# Nanobody mutations against XisI

Target, the bacterial protein XisI: MDKLNQYQTIIQDLLLEHAKTKPAYGDIEVDVSFDAERHHYQIWHTGWLQKRWVHHCPMHFTIRNNKIWLLANSTEYDLAQELVEQGVPKQDIVLGFHPSYMRELSDYAVG

Starting nanobody, numbered sequentially like the target: DVQLQASGGGSVQAGGSLRLSCVASQNLTKFLSLGWYRQVPGSQRERVALINNVMTIYAGSVEGRFTISRDNAKNSIYLQMNNLKPEDSAVYYCRAYTRKAYWGQGTQVTVSS

Structure prediction before any mutation:
Amino acid sequence: MDKLNQYQTIIQDLLLEHAKTKPAYGDIEVDVSFDAERHHYQIWHTGWLQKRWVHHCPMHFTIRNNKIWLLANSTEYDLAQELVEQGVPKQDIVLGFHPSYMRELSDYAVG
Amino acid sequence: DVQLQASGGGSVQAGGSLRLSCVASQNLTKFLSLGWYRQVPGSQRERVALINNVMTIYAGSVEGRFTISRDNAKNSIYLQMNNLKPEDSAVYYCRAYTRKAYWGQGTQVTVSS
């Protein structure tokens, strides 16, 4: 199994595990959205919290040049470390929501 | 609540073999990954082997000598350790991971020259 397929499966398993947990308040649905052709893997929260419509993507990964790019994490979880815990080397993980100069200061890949 | 019970450690001469076992209180398929780690006094715990749904990873120092495996029917994780060296002496811990780590109590491996 090549690296792209391995990383795709790791991401999907991780997001499916996270999707088992719903927000504590509101009538919020939690859905995964997997685009295996363009390699975008997301969790979405949609629904009503009292009078406010919630439409939010708390977790978003893409795969680019055999590296996992973390594009969004608005949660308390350290998603990059969770990838490390699944055996992904730090040099194959990019904190895509950081500018390049910040990525150069971390143990993760610049790009 | 997840309980992991490690066993199979002991004393062995260099070049010998041991097989570690770890029994989980829950179905192994509930975890994203399973592994074996080791620790010598005064050092950090280091990963020796990991298995998930897509790959198996070994530390460079044990590659070719150690084999991690799992038996889902017995809720058990194994580490077959061959051609043991004195530097392999450590406490070995099994680990199951999903969104947090669950650890076994450890089993001592001692390799004599």

All structures and binding outcomes here are computed predictions, not measurements.

## Leu32Asn/Ser33Gln/Tyr97His

In the binder's CDR1, Leu32 packs against the target's Asp13, Glu17 and Gln86, and Ser33 hydrogen-bonds to the Glu85 backbone. Tyr97 in CDR3 rests on Glu85. What happens with polar replacements at all three?

Predicted affinity falls sharply, and the starting design remains the baseline. The candidate has no reliable pose, so the responsible mutation cannot be identified.

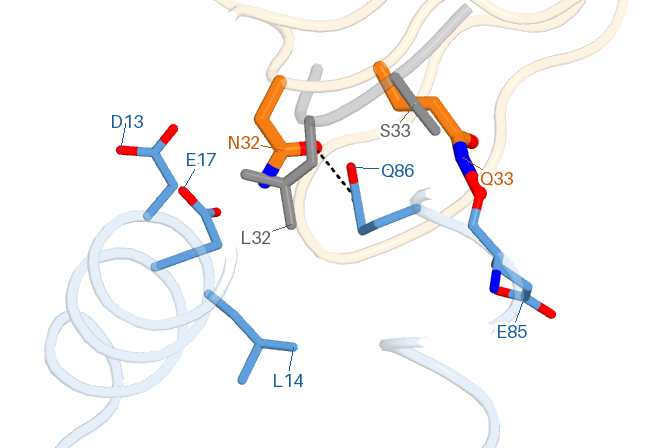
Leu32Asn/Ser33Gln near Asp13, Glu17, Glu85 and Gln86, with old side chains gray, new ones orange and target residues blue. Here and below, any dashes link polar atoms that lie close in one sampled model; only those that persist from model to model count as bonds in the text.

## Ile57Val

Ile57 in CDR2 lies against Gly87 in a target loop. Does removing one carbon matter?

Predicted affinity rises, making this the baseline. Valine still touches Gly87, and the binder's Met55 now reaches the target's Ile10. The smaller side chain may let CDR2 settle closer.

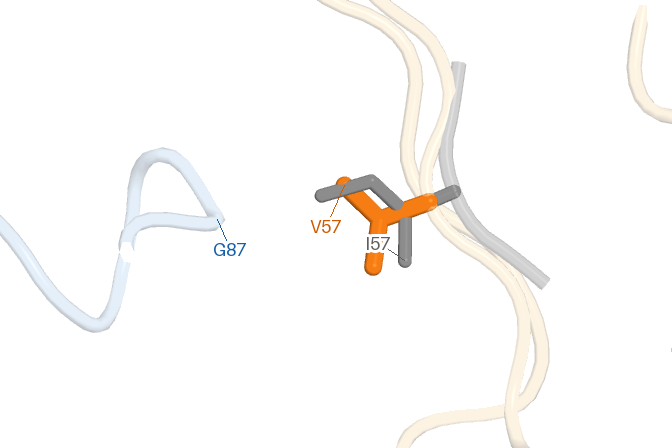
Ile57Val beside the target's Gly87.

## Leu32Met/Tyr97Phe/Thr98Gln

Leu32 packs on the target's Asp13, Glu17 and Gln86, Tyr97 on Glu85, and Thr98 hydrogen-bonds to Glu17. How do chemically similar substitutes fare?

Predicted affinity falls steeply, so the baseline stays. Met32 adds the target's Leu14 and Gln98 keeps the Glu17 bond, but Phe97 leaves Glu85 and only grazes Gln86. The binder's Asn53 also loses its bond to Asp13, and Met55 leaves Ile10. Together, the mutations may unsettle CDR2.

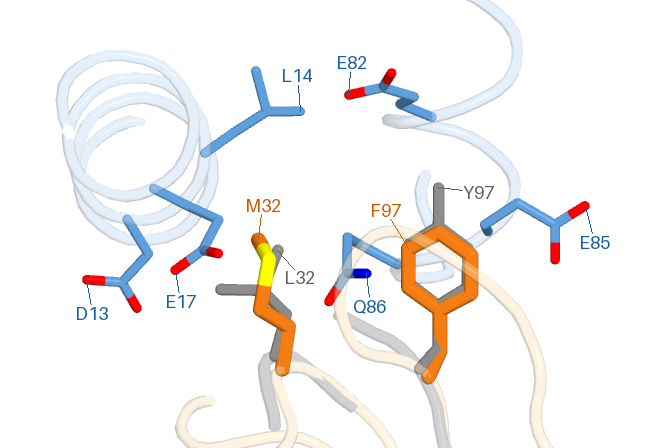
Leu32Met/Tyr97Phe near the target's Asp13, Leu14, Glu17, Glu85 and Gln86.

## Thr98Asn/Arg99Met/Ala101Lys

In CDR3, Thr98 bonds to the target's Glu17, while Arg99 packs on Glu17 and His18 and bonds to His18 and Tyr77. Ala101 has no steady partner. What comes of moving the positive charge along the loop?

Predicted affinity rises, and all three mutations join the baseline. Asn98 bonds and packs with Glu17, and Met99 lies against Glu17, His18 and Tyr77. Lys101 forms a salt bridge with Glu85, whose backbone gains a bond from the binder's Arg95. Charge pairing is a plausible contributor, though no mutation is isolated here.

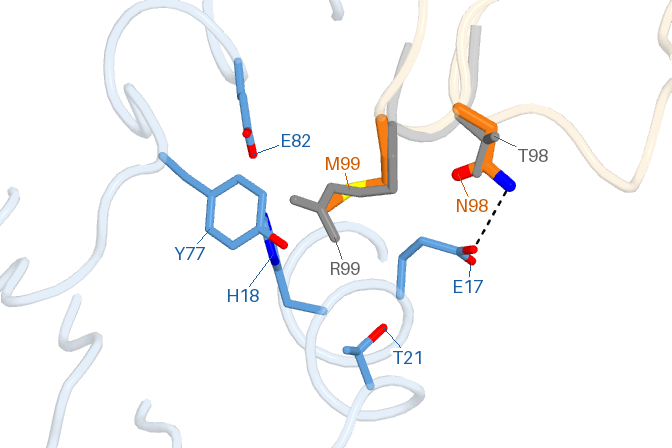
Arg99Met/Thr98Asn near the target's Glu17, His18 and Tyr77.

## Leu32Ile/Leu50Gly/Val54Asp

Leu32 touches the target's Asp13, Glu17 and Gln86. In CDR2, Leu50 covers Gln86 and Gly87, and Val54 packs on Met1, Gln6, Thr9 and Ile10. How does the interface respond when these hydrophobic residues change?

Predicted affinity falls heavily, with no dependable pose, and the baseline stands. Glycine removes a packing side chain and aspartate brings charge to a partly hydrophobic patch; either could be costly.

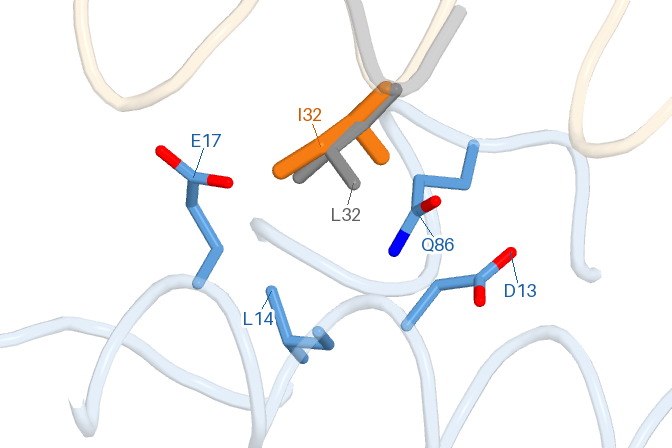
Leu32Ile laid onto the earlier design's pose, near the target's Asp13, Leu14, Glu17 and Gln86.

## Val57Tyr

Val57 sits against the target's Gly87. What would an aromatic ring do here?

It brings a large fall in predicted affinity, so valine stays. Tyrosine still touches Gly87, but the binder's Met55 loses Ile10. As with isoleucine, extra bulk may hold CDR2 away from the target.

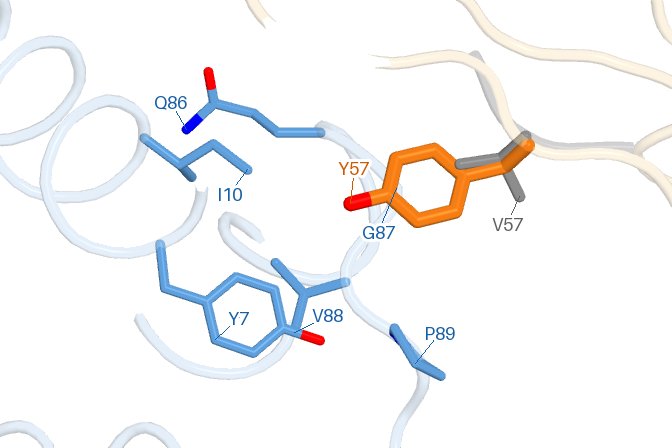
Val57Tyr near the target's Ile10, Gln86, Gly87 and Val88.

## Leu32Lys/Val57Ile/Tyr97Phe

Leu32 lies by the target's acidic Asp13 and Glu17, Val57 by Gly87, and Tyr97 by Glu85. What does a positive charge at 32 do alongside two conservative swaps?

Predicted affinity falls far below the baseline, which is kept. Lys32 forms a salt bridge with Glu17 but leaves Asp13, and Phe97 packs on Glu82, Glu85 and Gln86. Ile57 keeps Gly87, yet the binder's Asn53 and Met55 lose Asp13 and Ile10. The new bridge apparently cannot offset those losses.

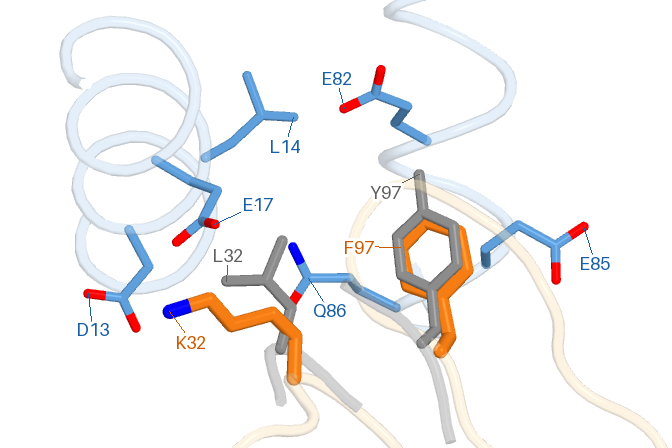
Leu32Lys/Tyr97Phe near the target's Asp13, Glu17, Glu82, Glu85 and Gln86.

## Met99Gly

Met99 packs on the target's Glu17, His18 and Tyr77. How does CDR3 fare without this side chain?

Predicted affinity falls, and methionine is retained. Glycine makes no steady contact, and neighbouring Asn98 lets go of Glu17. Lost packing and a more flexible loop probably both contribute.

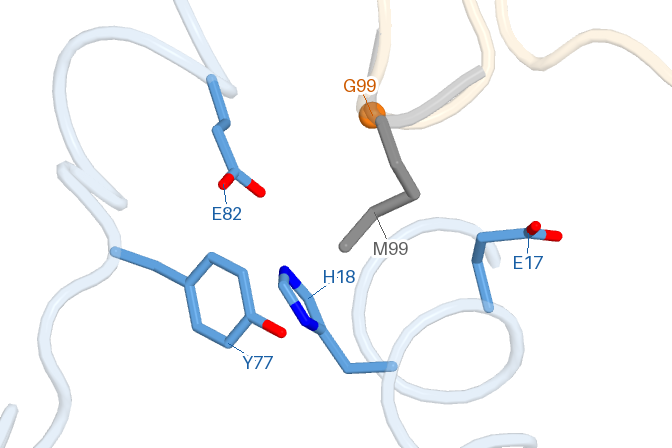
Met99Gly near the target's Glu17, His18 and Tyr77.

## Val54Thr/Arg95Tyr/Met99Thr

Val54 covers the target's Met1, Gln6, Thr9 and Ile10. Arg95 in CDR3 forms a salt bridge with Glu85, and Met99 touches Glu17, His18 and Tyr77. What if each carries a hydroxyl group?

The baseline holds, because predicted affinity falls. Thr54 loses Met1 and Ile10, Tyr95 offers Glu85 only a hydrogen bond, and Thr99 misses Tyr77. Reduced hydrophobic contact and the missing charge pair are both plausible causes.

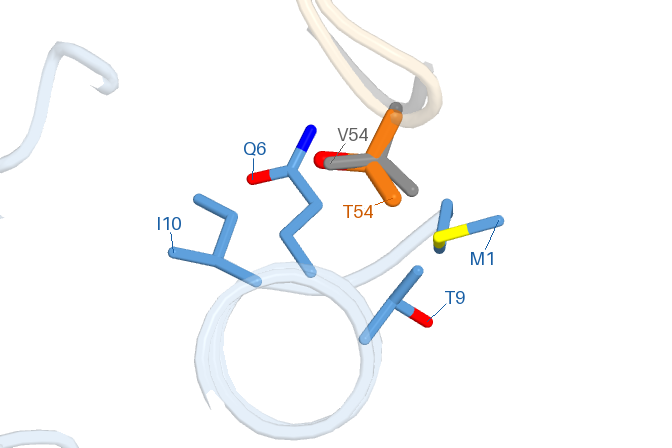
Val54Thr near the target's Met1, Gln6, Thr9 and Ile10.

## Leu50Ile/Val54Asp/Tyr97Gln

Leu50 packs on the target's Gln86 and Gly87, Val54 on the patch around Ile10, and Tyr97 on Glu85. Where do an isomer, an acid and an amide take the design?

Predicted affinity falls markedly, and none is kept. Ile50 preserves its contacts and Gln97 bonds to Glu85, but Asp54 has no steady partner, consistent with charge being unwelcome there. The binder's Ser33 and Asn52 lose their bonds to the target backbone, and Arg95 loses its salt bridge.

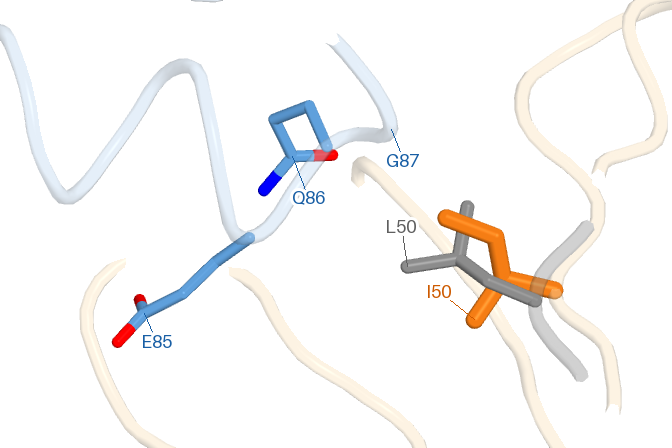
Leu50Ile near the target's Glu85, Gln86 and Gly87.

## Asn53Arg

Asn53 in CDR2 hydrogen-bonds to Asp13 on a target helix. What changes with a longer, positive side chain?

Predicted affinity rises, and Arg53 enters the baseline. A salt bridge to Asp13 replaces the neutral bond, and this charge pairing likely explains the gain, even though the binder's Met99 slips off Tyr77.

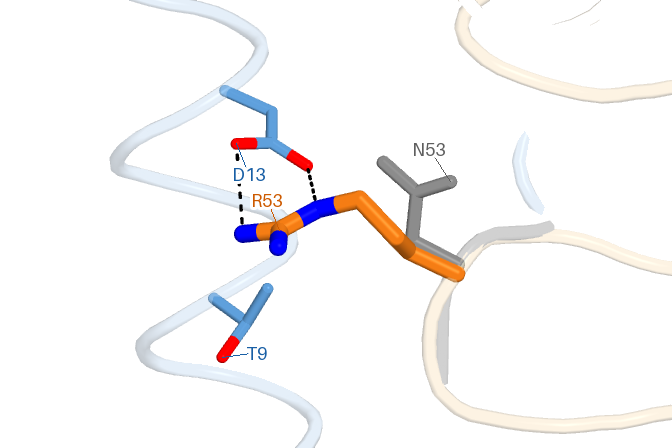
Asn53Arg near the target's Thr9 and Asp13.

## Leu28Val/Arg53Asn/Met99Arg

Leu28 in CDR1 has no steady target contact, Arg53 pairs with Asp13, and Met99 now packs on His18. What follows from shortening residue 28 and restoring the other two originals?

Predicted affinity falls, leaving the baseline unchanged. Val28 also lacks a steady partner, while Arg99 packs more widely and bonds to His18 and Tyr77. Asn53 returns to a neutral bond with Asp13, and the previous candidate suggests this accounts for at least part of the decline.

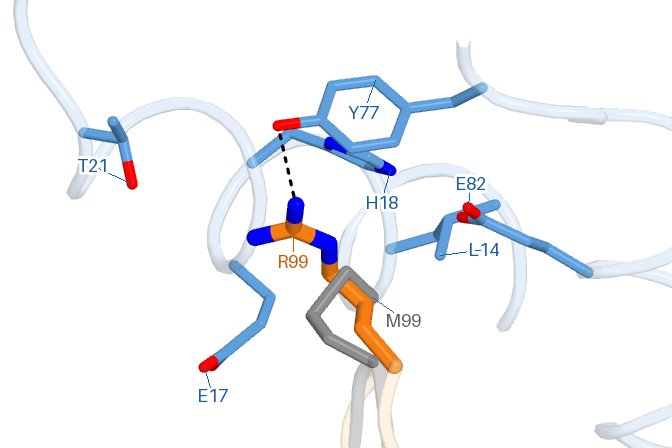
Met99Arg near the target's Glu17, His18, Thr21 and Tyr77.

## Leu32Val/Ser33Leu/Tyr97Lys

Leu32 now touches the target's Leu14 as well as Asp13, Glu17 and Gln86. Ser33 bonds to the Glu85 backbone, and Tyr97 packs on Glu85. What results from reshaping CDR1 and offering Glu85 another lysine?

A steep fall in predicted affinity leaves the baseline in place. Lys97 does form a salt bridge, but Val32 misses Leu14 and Leu33 lacks serine's bond. The binder's Leu50 leaves Gln86 and Gly87, and framework Arg47 loses its bond to the Val84 backbone, suggesting a shifted fit.

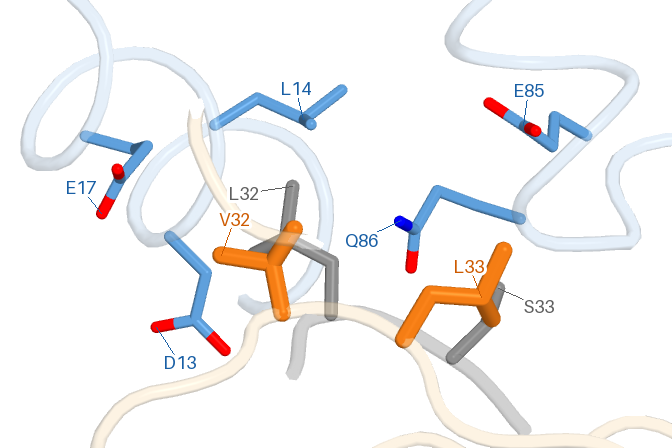
Leu32Val/Ser33Leu near the target's Asp13, Leu14, Glu17, Glu85 and Gln86.

## Arg53Tyr

Arg53 holds a salt bridge to the target's Asp13. How does tyrosine compare?

Predicted affinity falls sharply, so arginine remains. Tyrosine only brushes Asp13, providing neither arginine's charge pair nor asparagine's hydrogen bond. The position appears to need direct polar contact with this acid.

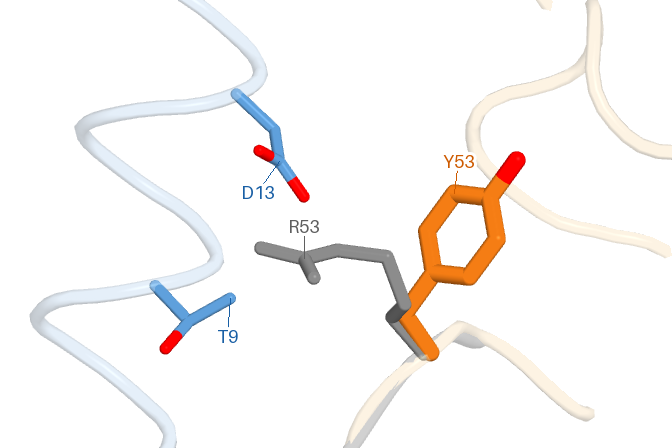
Arg53Tyr near the target's Thr9 and Asp13.

## Leu32Glu/Tyr97Asn/Lys101His

Leu32 packs on the target's Asp13, Leu14, Glu17 and Gln86. Tyr97 rests on Glu85, and Lys101 pairs with its charge. What does a more acidic binder surface do?

Predicted affinity falls a long way, and the baseline is retained. Glu32 sits close to the like-charged Glu17, which loses its contact with the binder's Asn98. Asn97 scarcely reaches the target, and His101 touches Glu85 without a salt bridge. Repulsion and lost attraction probably compound each other.

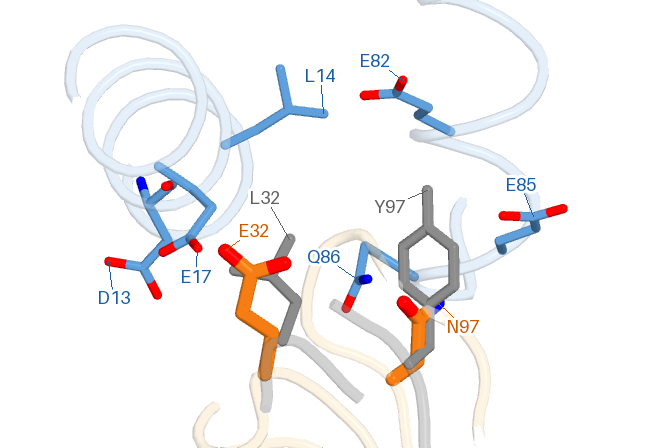
Leu32Glu/Tyr97Asn near the target's Asp13, Glu17, Glu85 and Gln86.

## Leu32Ile

Leu32 spans the target's helices, touching Asp13, Leu14, Glu17 and Gln86. Does moving its branch point matter?

Predicted affinity falls, and leucine stays. Ile32 loses Asp13, the binder's Ser33 and Tyr97 shift from Glu85 to Gln86, and Leu50 leaves Gly87. With size and hydrophobicity essentially unchanged, shape is the likely cause.

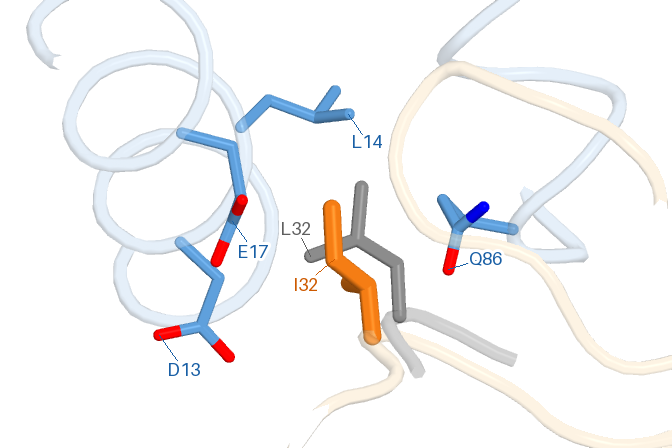
Leu32Ile near the target's Asp13, Leu14, Glu17 and Gln86.

## What XisI wants from a binder

The best design carries Asn53Arg/Ile57Val/Thr98Asn/Arg99Met/Ala101Lys. Its modelled interface is confident, and its predicted affinity rises far above the start.

Its sequence: DVQLQASGGGSVQAGGSLRLSCVASQNLTKFLSLGWYRQVPGSQRERVALINRVMTVYAGSVEGRFTISRDNAKNSIYLQMNNLKPEDSAVYYCRAYNMKKYWGQGTQVTVSS

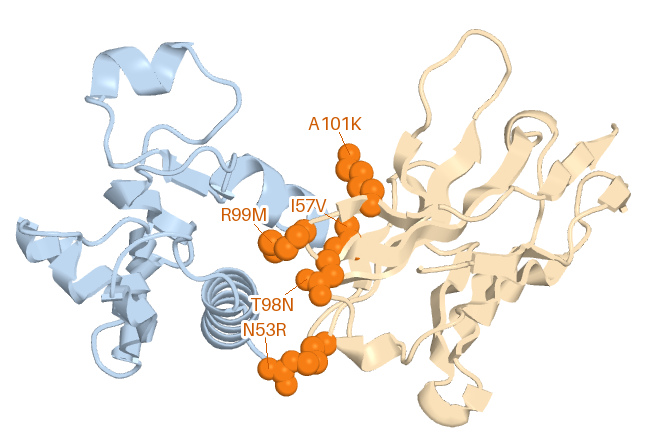
The final complex, with the target pale blue, the binder pale orange and side chains that differ from the start as orange spheres.

The predictions favor positive charges that meet the target's helical acids: the binder's Arg53 at Asp13, and Arg95 and Lys101 at Glu85. They also favor closely fitted nonpolar residues: Leu32 between the helices, Val54 and Met55 around Ile10, and Leu50 and a compact Val57 at Gly87.

In CDR3, Tyr97 packs on Glu85, Asn98 bonds to Glu17, and Met99 supplies a side chain against His18. The binder's Ser33, Arg47 and Asn52 hydrogen-bond to the target backbone from Val84 to Gln86. Support for individual residues is firmest at 32, 53, 57 and 99, where single mutations were tested.

The predictions argue against isoleucine at 32, tyrosine at 53, extra bulk at 57 and glycine at 99. Less directly, they discourage acids at 32 or 54, and new salt bridges that come at the expense of surrounding contacts.